Scientist: What surface does this minibinder cover on its target, an acetaldehyde dehydrogenase from Alphaproteobacteria?

The target sequence is MSPDLLPARVIATEAARKLLAEIKAEHGPVIFVQSGGCCDGSSPMCFKDGDYLIGSRDVRLGEVDGTPVWISESLYEIWKHSQMILDAAPGHGAGFSLDTGRGMCFLSKARVFSDAEWQALEA

The starting binder is HPPPPLRYILEVQLDPDVEVDVDEIKSRNPNIVDIRLNEKLVFLFAHIMIEADSEEEAERVKDSILDYLSQFSELNEDNVPLPQVR

Computed backbone of the complex, before any changes:
Amino acid sequence: MSPDLLPARVIATEAARKLLAEIKAEHGPVIFVQSGGCCDGSSPMCFKDGDYLIGSRDVRLGEVDGTPVWISESLYEIWKHSQMILDAAPGHGAGFSLDTGRGMCFLSKARVFSDAEWQALEA
Amino acid sequence: HPPPPLRYILEVQLDPDVEVDVDEIKSRNPNIVDIRLNEKLVFLFAHIMIEADSEEEAERVKDSILDYLSQFSELNEDNVPLPQVR
């Protein structure tokens, strides 16, 4: 199985990449964490690198412009069949996340992998 | 100087029509530093900041919060993560 043929588990819209770049310019390196909630409309939290202590039950789902995206093991069982699409929209943010209070906030969308995509990932 | 307590974040997805009494939740759990509600699309989330002296204590606080909230909302209580933050 060639890793070059695997679909990305995480992709991002242009809006999400722009918001991420603004946050990185202000705060330095960051991470994303999807640690609760289901796939539909869940808010990933954005933390400064080092402020969220990655544990043994966290799975690295992928990355966006060099920023890792972590997900809990239990949520990974739900998300593993779907591509996470990190997006951004007007809003007040999500809890303790760095996007809080900025006017734009991150959100997660899901696209179910095709049978071919899933076959490639399952290997 | 006593060492600072450890901090943990609990995220709980609640049924969207649940009325959450933040003050009542805080009054039941003195380890709770902050609660923030996020109404996103059709979902309701509670993000709860917990301070505790150990992971074991933090897990007990988590279980207490989930037990209480389960009276008002259907919860997924299996493998609920309790990540530590700085």
């Amino acid at each position: 199985m060639s890793p070059d043929l695997l679909p990305a588990r995480v992709i991002a819209t242009e809006a999400a990449r722009k918001l991420l770049a603004e946050i990185k310019a202000e705060h330095g390196p960051v991470i994303f964490v999807q640690s609760g909630g289901c796939c539909d409309g869940s808010s990933p939290m954005c933390f400064k690198d080092g402020d969220y202590l990655i544990g043994s039950r966290d799975v690295r789902l992928g990355e966006v412009d060099g920023t890792p995206v972590w997900i809990s093991e239990s949520l990974y069982e739900i998300w593993k069949h779907s591509q996470m699409i990190l997006d951004a929209a007007p809003g007040h943010g999500a809890g303790f996340s760095l996007d809080t209070g900025r006017g734009m906030c991150f959100l997660s969308k899901a696209r179910v992998f095709s049978d071919a995509e899933w076959q490639a990932l399952e290997a | 100087h006593p060492p600072p307590p450890l901090r943990y974040i609990l995220e709980v997805q609640l049924d969207p029509d649940v009325e959450v009494d933040v003050d009542e939740i805080k009054s039941r759990n003195p380890n709770i530093v902050d609660i923030r509600l996020n109404e996103k699309l059709v979902f309701l989330f509670a993000h709860i900041m917990i301070e505790a002296d150990s992971e074991e204590e933090a897990e007990r606080v988590k279980d207490s919060i989930l037990d209480y909230l389960s009276q008002f909302s259907e919860l997924n209580e299996d493998n609920v993560p309790l990540p530590q933050v700085r």

Colleague: Its strands lie across glycine-rich target loops and neighboring hydrophobic side chains. All structures and outcomes here are computed, not measured.

Scientist: Take the binder mutation Arg36Glu. In strand 2, the arginine hydrogen-bonds to the target's Gly95 backbone and touches its Phe96.

Colleague: The modelled interface is about unchanged, so arginine stays. Glutamate only grazes target His92 and Gly95, but new contacts elsewhere, with target Met45 and Leu75, may compensate.

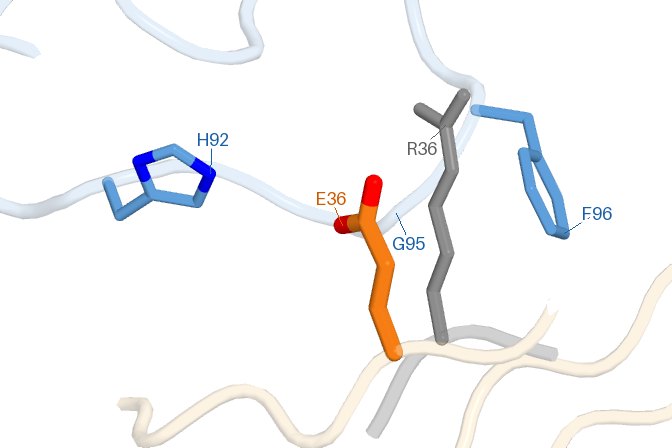
Arg36Glu near target His92, Gly95 and Phe96, with the old side chain gray, the new one orange and target residues blue. Dashes in these pictures mark polar contacts in a single prediction; the text follows the consensus of the predictions, so the two can differ.

Scientist: What about Phe43His in strand 3, where phenylalanine rests against target Asp40 and Gly41?

Colleague: The modelled interface improves, making this the best design so far. Histidine keeps the glycine contact, and binder Glu11 gains a hydrogen bond to target Ser35. A smaller, polar ring may suit this acidic loop better.

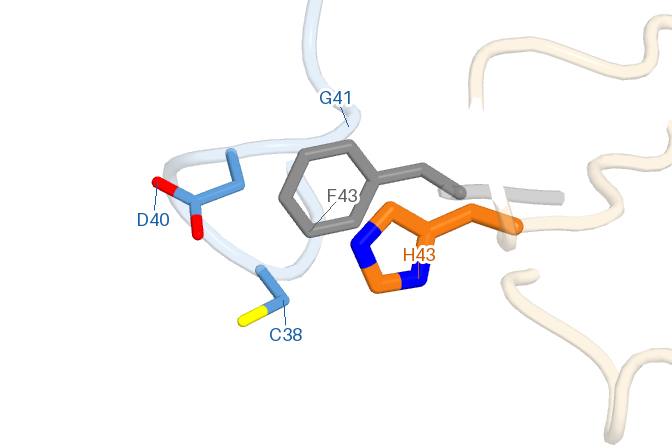
Phe43His beside target Cys38, Asp40 and Gly41.

Scientist: On that design, Arg36Lys/Arg86Met? Binder Arg36 meets target Gly95 and Phe96, while the terminal arginine touches target Leu53 and pairs backbones with target Asp51.

Colleague: The predicted effect is strongly negative. No reliable binding arrangement emerges, so contacts cannot explain it, and neither mutation can be blamed alone.

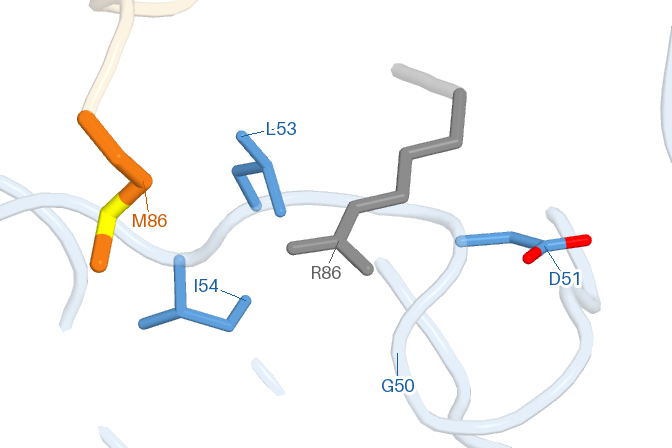
Arg86Met, overlaid on the earlier pose, near target Asp51 and Leu53.

Scientist: And Glu11Leu/His47Ile? The strand 1 glutamate hydrogen-bonds to target Ser35 and Gly36; the strand 3 histidine lies against target Gly95 and Phe96.

Colleague: This is expected to be a much weaker binder, and its placement is uncertain. Leucine's side chain cannot form those hydrogen bonds, though either mutation could be responsible.

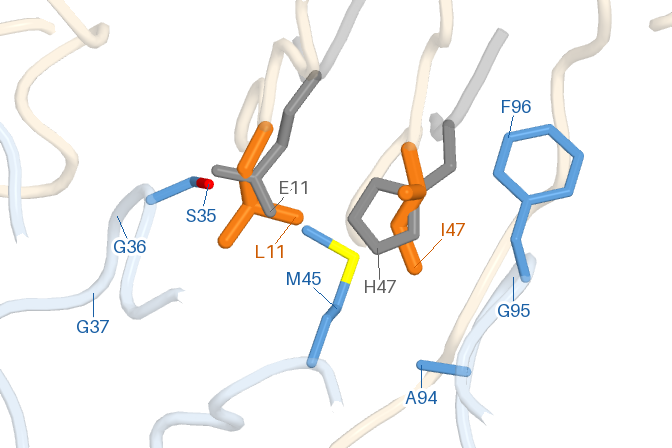
Glu11Leu/His47Ile with target Ser35, Gly36, Gly95 and Phe96.

Scientist: What does His47Tyr do at that same contact with target Gly95 and Phe96?

Colleague: The modelled interface deteriorates sharply. Again the binder has no dependable placement, leaving the cause unclear.

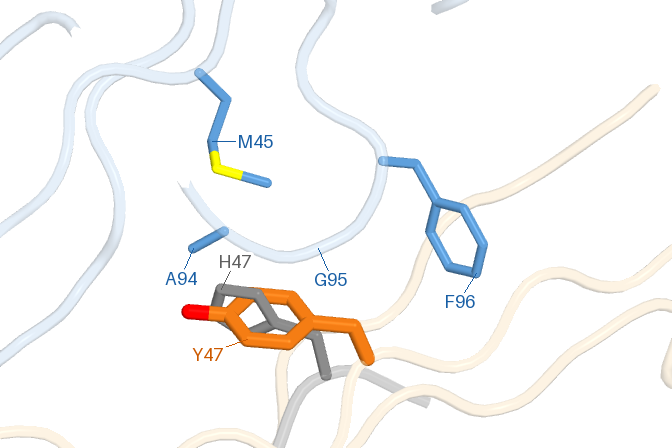
His47Tyr near target Met45, Gly95 and Phe96.

Scientist: And His47Tyr/Pro81Lys? The proline, in strand 4, has no consistent target contact.

Colleague: The modelled interaction gets stronger than in the best design so far, and both mutations carry forward. Tyrosine keeps histidine's contacts, reaches target Met45 and hydrogen-bonds to target Ser35, while lysine bonds to the target's Gln34 backbone. Since tyrosine alone fares badly, Pro81Lys may enable a fit that accommodates it, but lysine alone is untested.

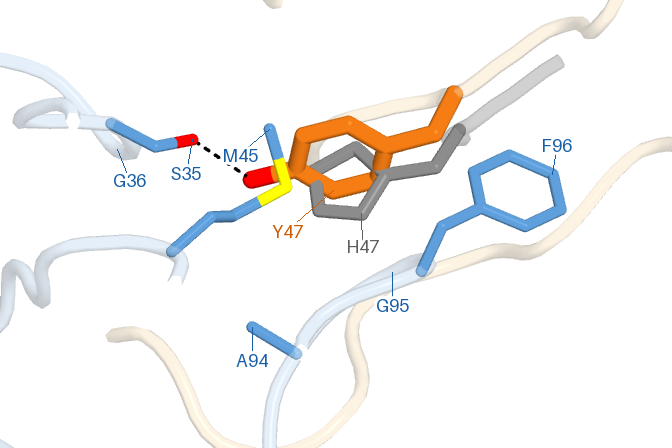
His47Tyr among target Ser35, Met45, Gly95 and Phe96.

Scientist: How about Ile48Val, at a strand 3 position that only brushes target Phe96?

Colleague: The predicted effect is neutral, and isoleucine stays. Valine brushes the same ring, so the missing methyl group probably matters little.

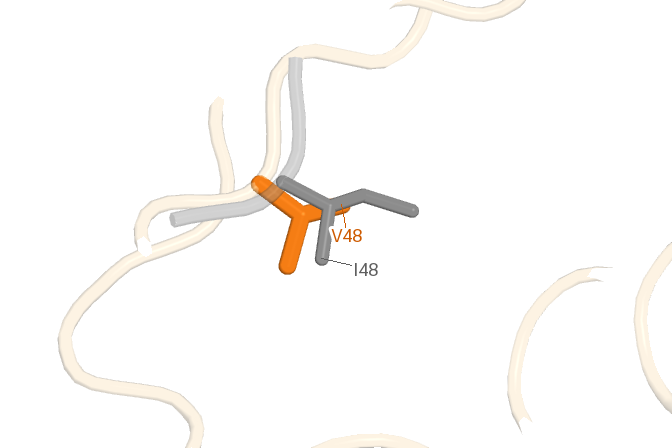
Ile48Val, with no target residue close enough to draw.

Scientist: Glu11His replaces the hydrogen-bond partner of target Ser35 and Gly36. What happens?

Colleague: It is computed to be highly unfavorable. Histidine makes neither bond and merely skims target Ser35, Met45 and Tyr52. Its ring probably cannot reproduce the carboxylate's geometry.

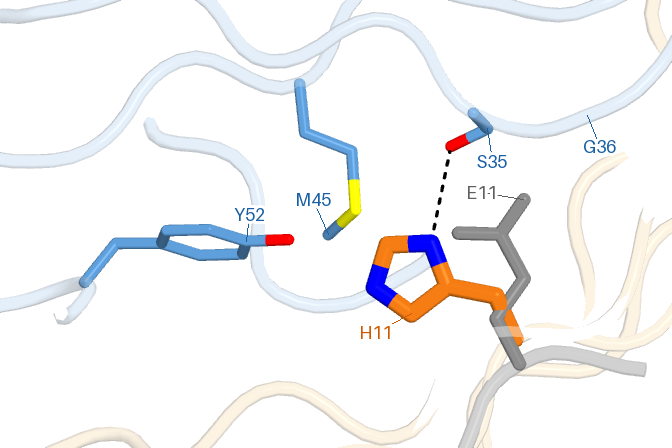
Glu11His with target Ser35, Gly36, Met45 and Tyr52.

Scientist: Consider Arg36Phe/Asn38Gly in strand 2. Arginine contacts target Gly95 and Phe96, and asparagine touches target Ala94.

Colleague: The modelled interaction gets much weaker. Phenylalanine meets target Ala94 and Gly95 without hydrogen bonding, glycine makes no lasting contact, and binder Tyr47 loses its bond to target Ser35. Lost polar contacts and a floppier strand could both contribute.

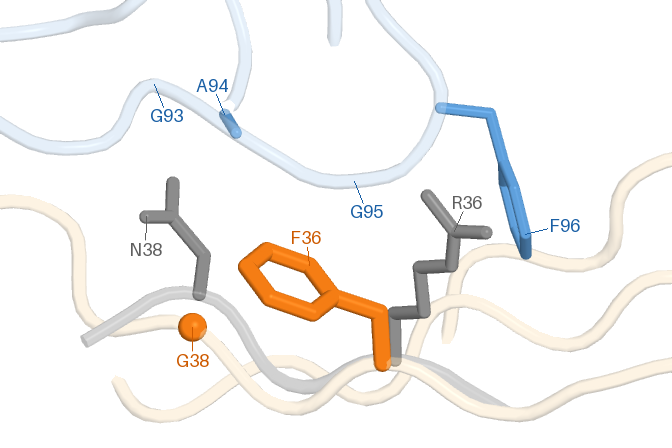
Arg36Phe/Asn38Gly beside target Gly93 through Phe96.

Scientist: What about Arg36Glu on the best design so far, where arginine still bonds to target Gly95 and touches target Phe96?

Colleague: This time the modelled interface deteriorates. Glutamate retains only the phenylalanine contact. Unlike before, no contacts appear elsewhere, which may explain why the same mutation now carries a cost.

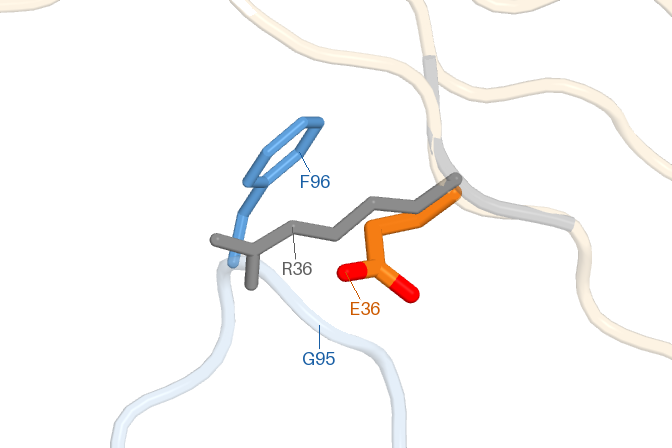
Arg36Glu beside target Gly95 and Phe96.

Scientist: And Glu11Tyr, at the glutamate bonded to target Ser35 and Gly36?

Colleague: The predicted effect is negative. Tyrosine touches both residues but bonds to neither, and binder Lys81 loses its bond to target Gln34. Simple contact apparently cannot replace glutamate's hydrogen bonds.

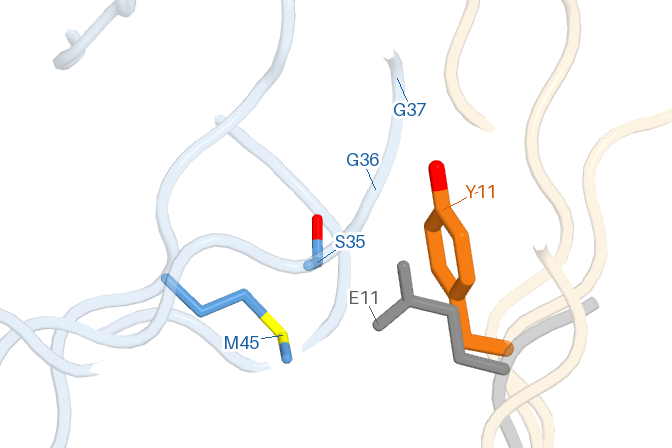
Glu11Tyr against target Ser35 and Gly36.

Scientist: In strand 4, binder Gln84 lies against target Leu53, their backbones hydrogen-bonded. What does Gln84Tyr do?

Colleague: That design is expected to be a far weaker binder. Tyrosine preserves both interactions, so the contacts don't explain the drop.

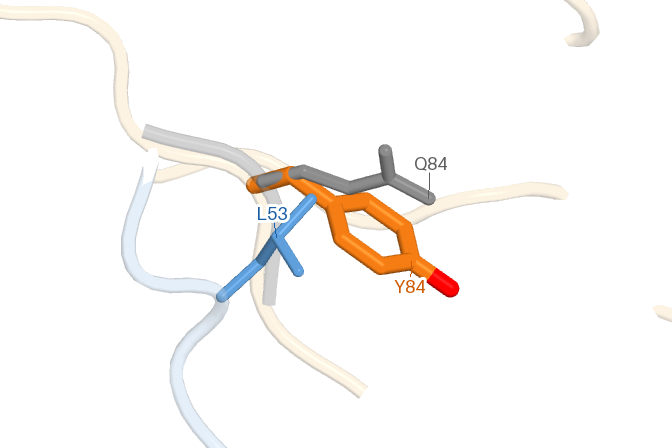
Gln84Tyr beside target Leu53.

Scientist: Next door, binder Pro83 sits against target Tyr52. How does Pro83Ala fare?

Colleague: It is computed to be favorable and joins the best design so far. Alanine keeps that contact. Binder Gln13 gains a hydrogen bond to the target backbone at Gly37, and binder Asn38 at Gly93 and Gly95, although binder Lys81 loses its bond to target Gln34. Removing proline's constraint may let the sheet settle against the loops.

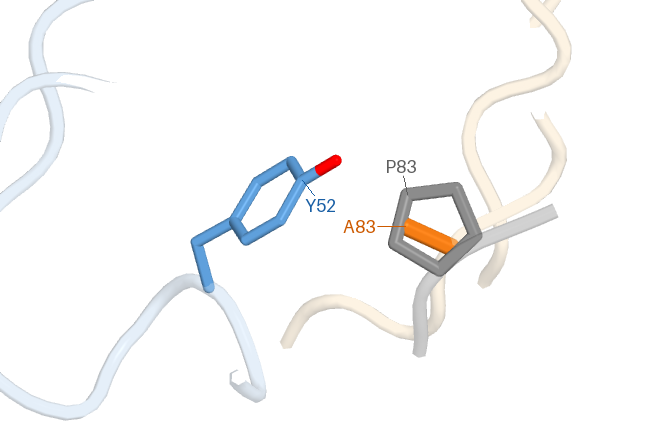
Pro83Ala against target Tyr52.

Scientist: Then Glu11Pro/Tyr47Phe? Glutamate bonds to target Ser35 and Gly36, and tyrosine now covers target Met45 and Ala94 through Phe96.

Colleague: The modelled interface deteriorates greatly. Phenylalanine keeps tyrosine's contacts, but proline loses the hydrogen bonds, and binder Lys81 loses a salt bridge with target Asp58. Proline, which also disrupts strands, is the likelier cause, though it isn't isolated.

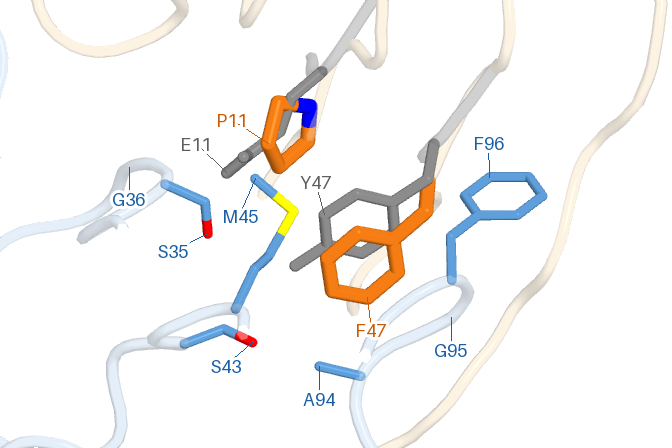
Glu11Pro/Tyr47Phe with target Ser35, Gly36, Met45 and Phe96.

Scientist: What of Lys40Arg in strand 2, where lysine hydrogen-bonds to target Ser43?

Colleague: The modelled interaction holds level, so lysine remains. Arginine only grazes that serine and its surroundings, suggesting the bond is dispensable.

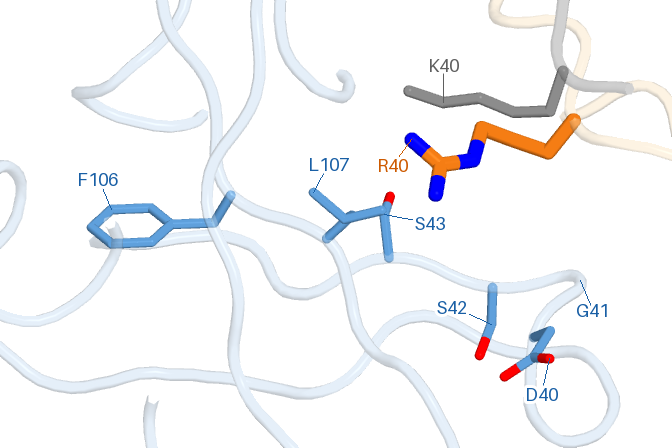
Lys40Arg near target Gly41, Ser43, Phe106 and Leu107.

Scientist: And Asp78Met, in a binder loop touching the target's helical Ile78?

Colleague: It is computed to make little difference, and aspartate stays. Methionine touches the same isoleucine, so extra hydrophobicity seems to add little here.

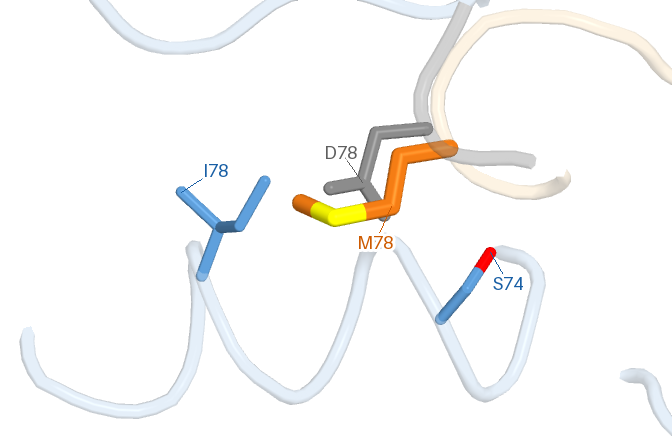
Asp78Met near target Ser74 and Ile78.

Scientist: How about Ala83Ile, where alanine contacts target Tyr52?

Colleague: The predicted effect is heavily negative. Isoleucine still meets that ring, so the contacts offer no explanation. Perhaps space is tight, which would fit alanine also outperforming proline.

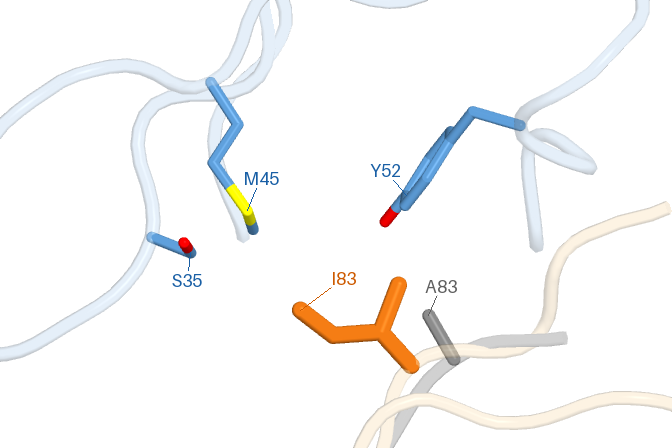
Ala83Ile with target Ser35, Met45 and Tyr52.

Scientist: And Arg36Tyr/Val85Ala? Arginine contacts target Gly95 and Phe96, while valine, in the binder's tail, touches target Tyr52.

Colleague: The modelled interaction gets far weaker. The new tyrosine lies along target His92 through Gly95, bonding to the Gly93 backbone but leaving Phe96. Alanine loses target Tyr52, and binder Asn38 loses its bond to target Gly95. Reduced coverage of either target ring could contribute.

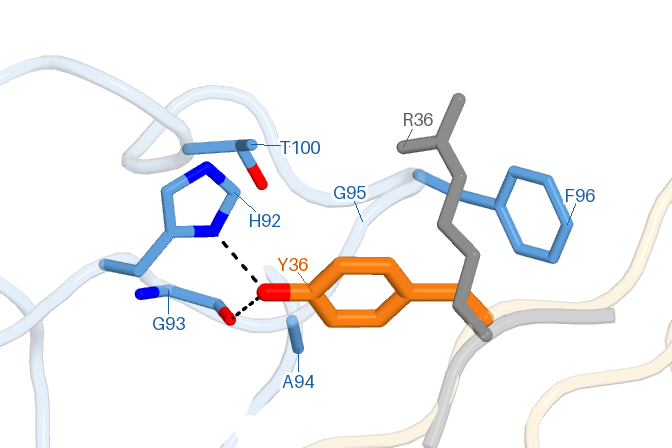
Arg36Tyr along target His92 through Phe96.

Scientist: Which design is best overall?

Colleague: The one carrying Phe43His/His47Tyr/Pro81Lys/Pro83Ala. It has a confidently predicted interface and is expected to be a much stronger binder than the starting design.

Its sequence is HPPPPLRYILEVQLDPDVEVDVDEIKSRNPNIVDIRLNEKLVHLFAYIMIEADSEEEAERVKDSILDYLSQFSELNEDNVKLAQVR

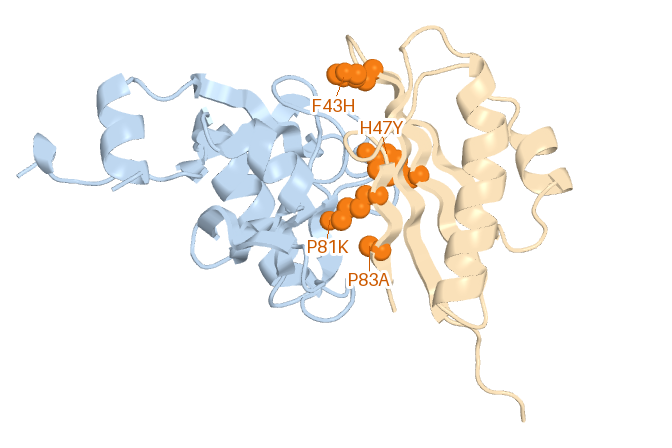
The final complex, with the target pale blue, the binder pale orange and the mutated side chains as orange spheres.

Scientist: So what does this target want from a binder?

Colleague: The predictions favor polar side chains that hydrogen-bond to its glycine-rich loops, where backbone is accessible. Binder Glu11 is the clearest case, accompanied by Gln13, Arg36 and Asn38. They also favor covering target Phe96 with binder Ile9, Arg36, Tyr47 and Met49, provided Tyr47 comes with Lys81, which ends up paired with target Asp58. Histidine is preferred over phenylalanine at binder position 43.

Near the binder's end, they favor a small Ala83, with Val85, against target Tyr52, while binder Gln84 and Arg86 pair backbones with target Leu53 and Asp51. They argue against replacing binder Glu11 or Arg36 in this design, introducing Tyr47 alone, or adding bulk with isoleucine at 83 or tyrosine at 84.